# Design review of a minibinder against cysteine-rich CPCC

A tyrosine, set on a short strand among glycines and acidic side chains, marks the binding site on cysteine-rich CPCC from Methanolobus vulcani. The site also takes in a helix carrying hydrophobic and basic residues. The binder has 78 residues and meets the target with two helices. All structures and binding outcomes here are computed, not measured.

Target sequence: MAGFLLSTYIKKYYVILLYFFLMEDFKQRRIKFNQYLENEKIKLPETTLDYTCPCCGFPTLNERGGYDICILCKWEDDGQDDINADEVLGGPNESFSLTEARDNFQKNLCYDGEKSRCHETPYIEIKNELIKLFYQLLDENAPRNEIIEKIDNCFREYHVILLEKIRKNKEKSN

Starting design: MKKWNYLEELEFLAELYSYYMDDYTARYFGFKAWGLRNGKSKRDKKMAKHHEESMARLYNESLEEYERVMAEIARVKG

Folding the sequences together gives this model.
Amino acid sequence: MAGFLLSTYIKKYYVILLYFFLMEDFKQRRIKFNQYLENEKIKLPETTLDYTCPCCGFPTLNERGGYDICILCKWEDDGQDDINADEVLGGPNESFSLTEARDNFQKNLCYDGEKSRCHETPYIEIKNELIKLFYQLLDENAPRNEIIEKIDNCFREYHVILLEKIRKNKEKSN
Amino acid sequence: MKKWNYLEELEFLAELYSYYMDDYTARYFGFKAWGLRNGKSKRDKKMAKHHEESMARLYNESLEEYERVMAEIARVKG
């Protein structure tokens, strides 16, 4: 009982701390990370994070329009951006426009609001760590290679968890 | 975090690309069915077709990567 209540409190505390870190709006955040990417590469062993996510503004994507699910905001990149941000395309992001999704992330750290998908353990801890690491990259004096290694660990941990869930779902379907 | 050796990384990638191919296949037919059932306007039909075609492209890209990884696995295993 006490362990459950403490775990719930810790999750809410992390969300509140992330709101504090996201005091800048989406436009300011995306400009900062796009400027970083103009001068630096976030090169991971199997990919390079060349693009900022059109929903959250963090450099989580290796390509645009690849239908990758952003590790942070869970927006699936179907190629939408500023030009059609107000449109609902009816694809993998359901009834959400990119404009709505940007506002939802700003308020609740997820493209679709407070849905549990973005706040599931262990994903919430990976998300919190990754956001912190991205902001640390913006510091001119940061130990960049060390930070990039930690970013790689976050993505690797995420993919390991994803594949374990897929394997378990296949076993249950038998 | 456990460090994988080269073959373990290749096998992980093969499983991941195989999953993507299955997922894109399912979503291809899902968007196709949605467009036929619910495409009331030219805009809705065009968007459904766009998503469908994107799934087909992504399937082919994943297949290419899968084949590259499987060839490398075969080379490493000898």

Each variant is made from, and compared with, the best design so far, called the reference. Replacements are always in the binder.

1. Variant Y19E/M55R gives a loss in predicted affinity. In the reference, Y19 on helix 1 rests against target I166, and M55 on helix 2 against target Y67. The variant has no reliable bound structure. Putting charges at two nonpolar contacts is a plausible cause, though their effects cannot be separated.

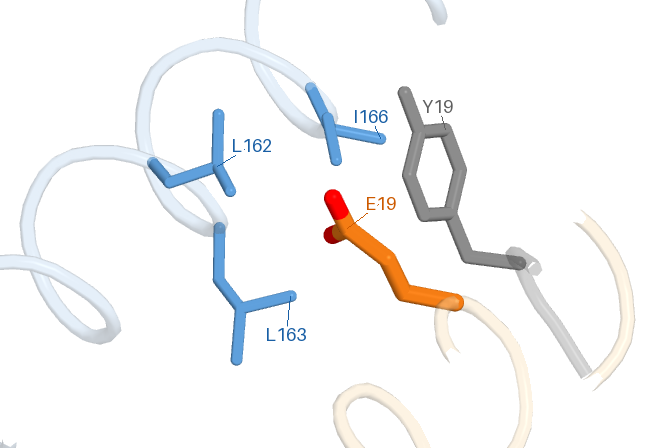
Y19E near target L162, L163 and I166, with the old side chain gray, the new one orange and target residues blue. Dashes in these pictures mark polar contacts in a single prediction; the text counts only contacts that most of the models share.

2. M1Q/M55N is classed as affinity-reducing in the prediction. Binder M1, in the N-terminal loop, lies against target N153 and R156, while M55 meets target Y67. Both methionines become polar amides, which may pack less well, but the modelled complex is too uncertain to show their contacts.

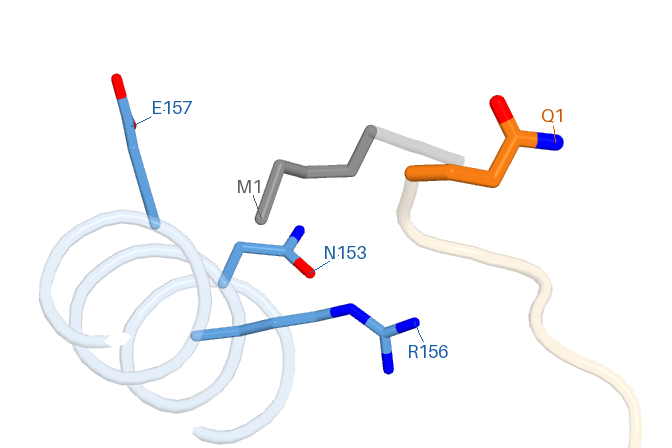
M1Q, laid onto the reference pose, near target N153, R156 and E157.

3. The predicted effect of F12S/M55V is to weaken binding. F12 on helix 1 covers target H159 and L163. Serine gives up that ring, and valine has less reach toward target Y67 than methionine. No dependable pose emerges, so lost packing is only an inference.

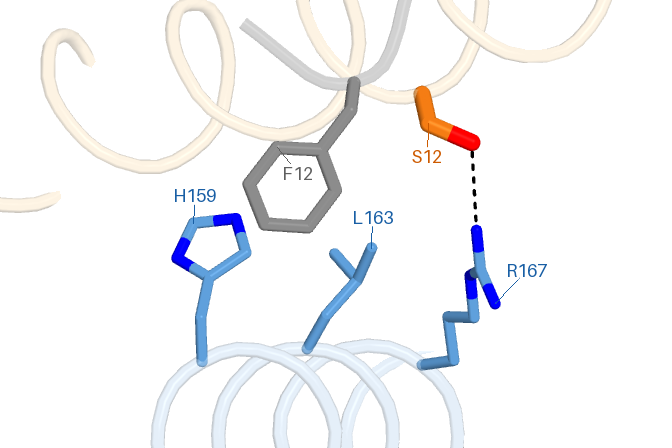
F12S near target H159, L163 and R167.

4. In the modelled complex, F12M/L16I binds about as favorably as the reference. M12 keeps the contacts with target H159 and L163 and adds V160. One turn along helix 1, L16 only grazes target L163, whereas I16 sits against target H159 and L162. This patch seems to accept other hydrophobic shapes, but neither replacement is kept.

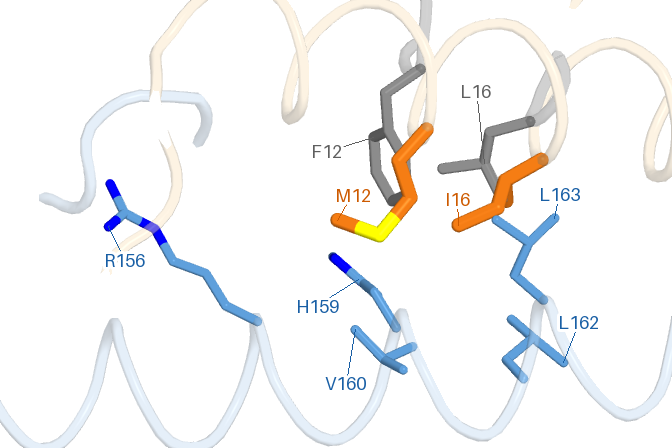
F12M and L16I near target R156, H159, V160, L162 and L163.

5. Variant L58K gives a gain in predicted affinity. L58 on helix 2 lies against target G66 and Y67. Lysine keeps the glycine contact and adds a salt bridge to target E63. Its aliphatic stem and charged tip probably suit this acidic loop better than a purely nonpolar side chain. L58K is carried forward.

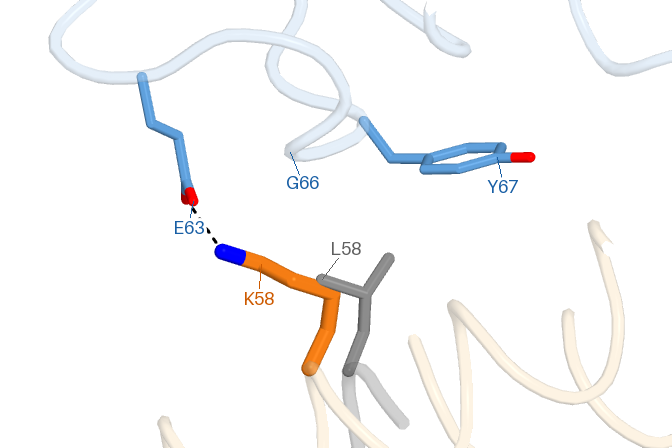
L58K near target E63, G66 and Y67.

6. F12Y/H50S is predicted to be strongly affinity-enhancing. Y12 retains the ring's contacts with target H159, V160 and L163, reaches target R156, and hydrogen-bonds to H159. On helix 2, H50 brushes target Y67 and D78, and S50 brushes only Y67. Elsewhere, binder L13, Y19 and R27 gain packing, while H51 and S54 lose contacts. Tyrosine's ability to both pack and hydrogen-bond is an attractive explanation, but its share is not isolated. Both replacements enter the reference.

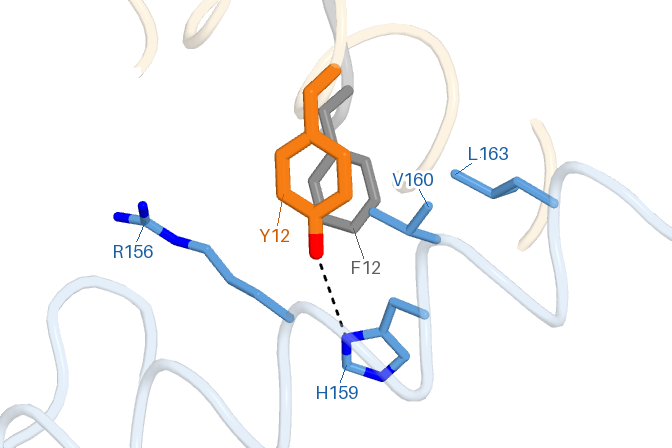
F12Y near target R156, H159, V160 and L163.

7. S50H/S54A is expected to weaken binding greatly. Position 50 barely reaches target Y67 with either side chain. S54, also on helix 2, skims target G65, G66 and Y67, while A54 settles against Y67. Binder H51 and M55 also gain contacts with that tyrosine, but helix 1 loses some, including Y20's hydrogen bond to target H159. Closer seating of helix 2 may come at the expense of helix 1.

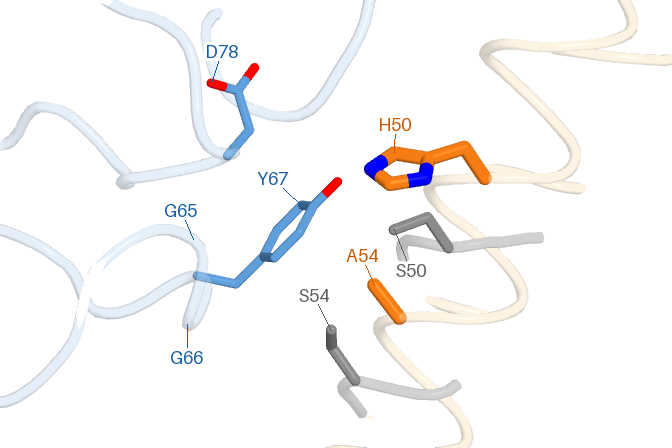
S50H and S54A near target G65, G66, Y67 and D78.

8. Y12S/S54W is modelled to bind far less favorably than the reference. Serine removes the ring that spans target R156, H159, V160 and L163, and tryptophan adds bulk beside target G65, G66 and Y67. The binder cannot be placed with confidence, so lost packing, crowding or both could be responsible.

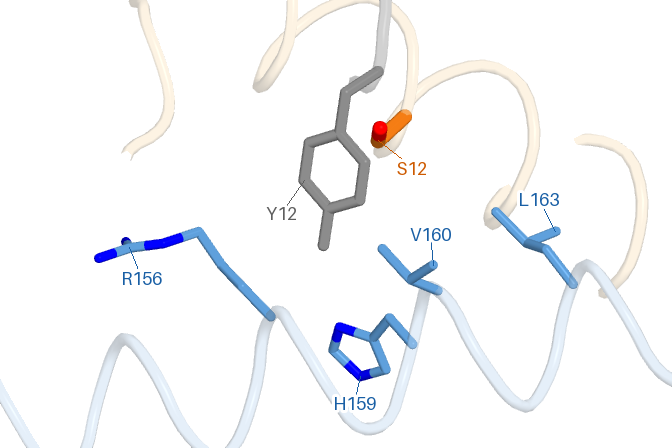
Y12S near target R156, H159, V160 and L163.

9. Variant E15R/R27M gives a large loss in predicted affinity. On helix 1, E15 touches target L163 and pairs with target R167. Binder R27 pairs with target E76, lies on I69 and hydrogen-bonds to the Y67 backbone. Reversing one charge and removing the other presumably breaks both salt bridges, although there is no trustworthy pose to confirm it.

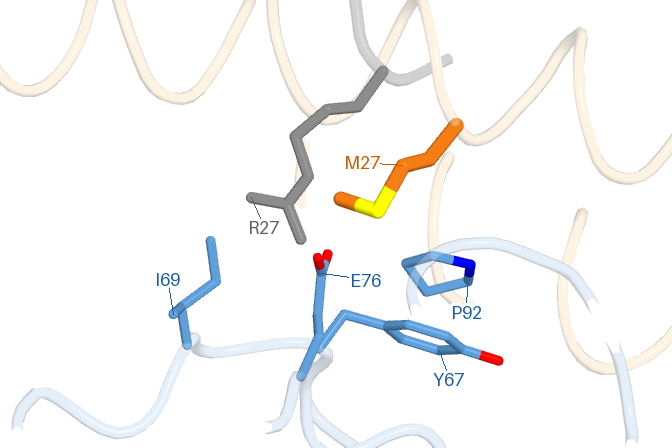
R27M near target Y67, I69, E76 and P92.

10. G30K/E52Q is classed as affinity-enhancing by computation. Neither position 30 on helix 1 nor position 52 on helix 2 holds a steady target contact before or after, and binder K58 loses a hydrogen bond to the target G66 backbone. The contacts do not explain the gain. Replacing glycine may steady the helix, or added net positive charge may suit the site's acidic part. Both replacements are carried forward.

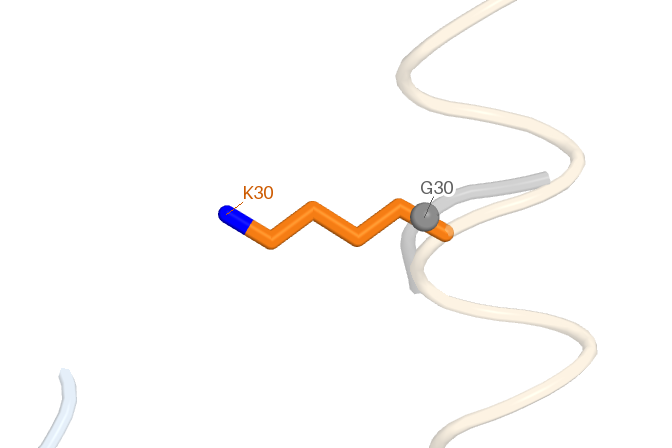
G30K, with no target residue close enough to be drawn.

11. Y19W/M47R is predicted to leave binding about as it is. W19 covers target L162, L163 and I166, just as Y19 does. On helix 2, M47 rests on target L89 and G91. R47 keeps the L89 contact, forms a salt bridge with target D78 and hydrogen-bonds to the L89 and G90 backbone, while binder R43 slips off L89. The cost of taking polar groups out of water may offset the new bonds. The reference stands.

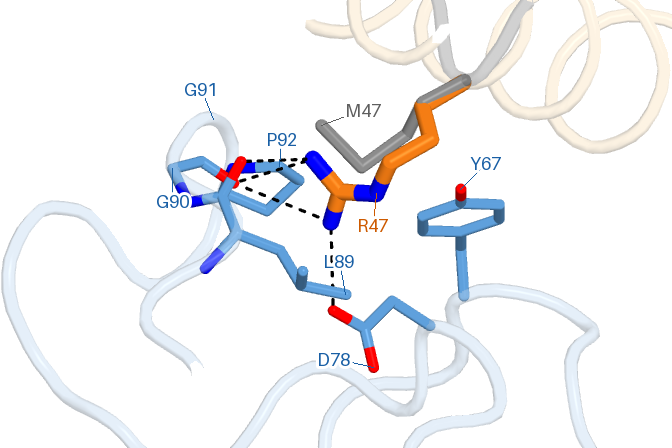
M47R near target D78, L89, G90 and G91.

12. In the computed complex, H51W/K58L binds far less favorably than the reference. H51 on helix 2 touches target Y67 and hydrogen-bonds to target E76; tryptophan loses that bond and spreads over target Y67, G91 and P92. K58 now pairs with both target E63 and D68, whereas leucine merely grazes target G66 and Y67. Added nonpolar surface apparently fails to make up for the lost bonds to acidic side chains.

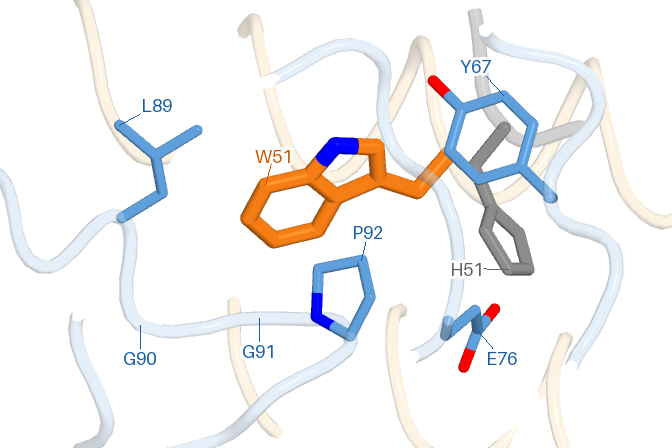
H51W near target Y67, E76, G91 and P92.

13. Variant K58A gives a large loss in predicted affinity. Alanine makes no lasting contact, giving up the salt bridges to target E63 and D68 and the packing against target G66. This single replacement isolates the lysine's value and, with variant 5, suggests that the position needs both reach and positive charge.

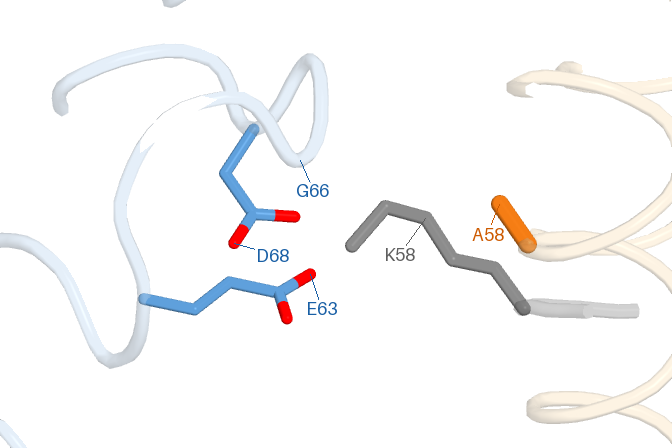
K58A near target E63, G66 and D68.

14. W34L is predicted to be strongly affinity-reducing. W34 on helix 1 lies across target G90 and G91, while leucine scarcely reaches G90. Glycines leave their backbone exposed, and a broad, flat ring probably covers it better than a branched side chain. Binder R27 also loses its hold on target Y67 and I69, although helix 2 gains contacts with Y67.

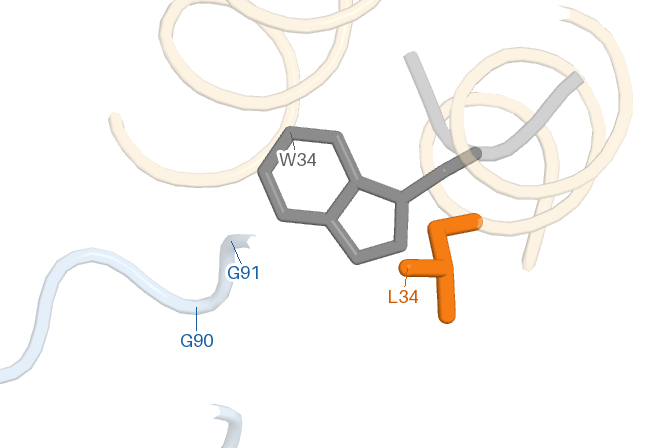
W34L near target G90 and G91.

15. E9W is expected to leave binding essentially unchanged. E9 on helix 1 forms a salt bridge with target R156; tryptophan gives it up and only brushes target E46. The bridge appears dispensable, though a new hydrogen bond from binder W34 to the target G90 backbone may compensate. E9 stays in the reference.

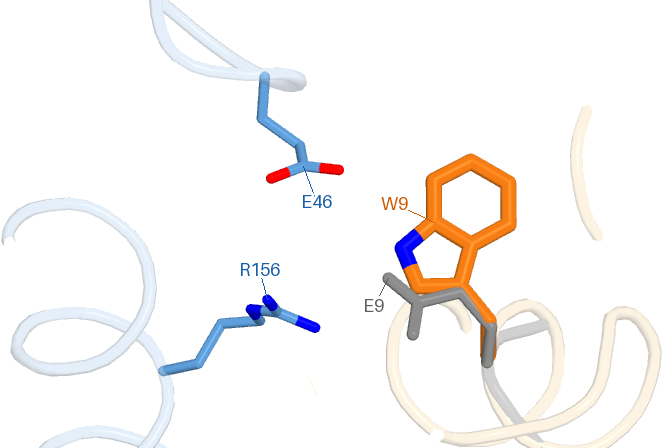
E9W near target E46 and R156.

16. L16N/R43A is modelled to bind less favorably than the reference. L16 sits against target H159 and L163, and asparagine keeps only H159. R43 on helix 2 pairs with target E87 and leans on target L89, and alanine does neither. Either loss could account for the decline.

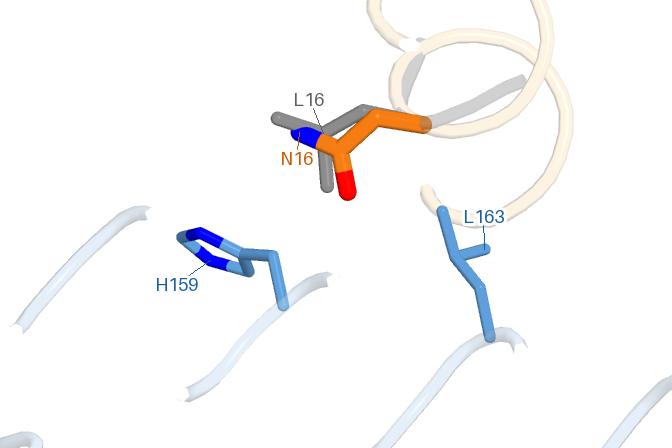
L16N near target H159 and L163.

The best design is variant 10, which carries F12Y/G30K/H50S/E52Q/L58K. It is predicted to bind far better than the starting design, and its interface is modelled with confidence.

Final design: MKKWNYLEELEYLAELYSYYMDDYTARYFKFKAWGLRNGKSKRDKKMAKSHQESMARKYNESLEEYERVMAEIARVKG

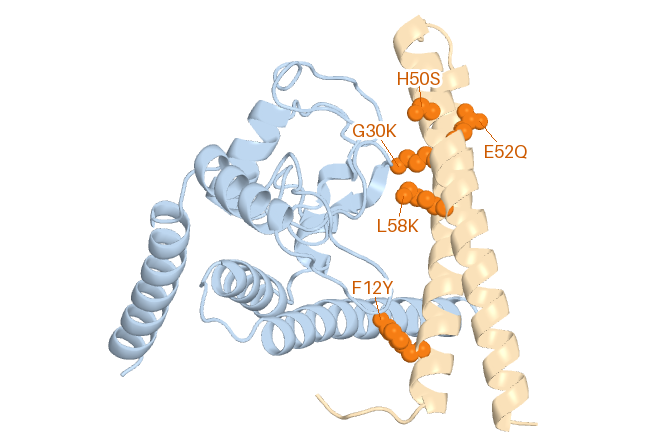
The final complex, with the target pale blue, the binder pale orange and side chains that differ from the start as orange spheres.

The predictions most clearly favor a long, positive side chain at binder position 58, facing target E63 and D68, and a broad aromatic ring at 34, over target G90 and G91. Single replacements support both. Against the target helix, from H159 to I166, they favor sizeable hydrophobic or aromatic residues at binder positions 12, 16 and 19, with tyrosine at 12 in the best design.

Paired replacements give less specific support for keeping binder E15 opposite target R167, R27 and H51 opposite target E76, and R43 opposite target E87. Binder S50, K30 and Q52 are worth retaining, though their individual roles are unresolved, and positions 9 and 47 appear to allow some freedom.

The predictions disfavor shrinking the side chains at 34 and 58, as well as variants with small or strongly polar residues on the hydrophobic face of helix 1. Extra contacts alone are a poor guide: several variants pack helix 2 more closely against target Y67, lose contacts elsewhere, and are predicted to bind much more weakly.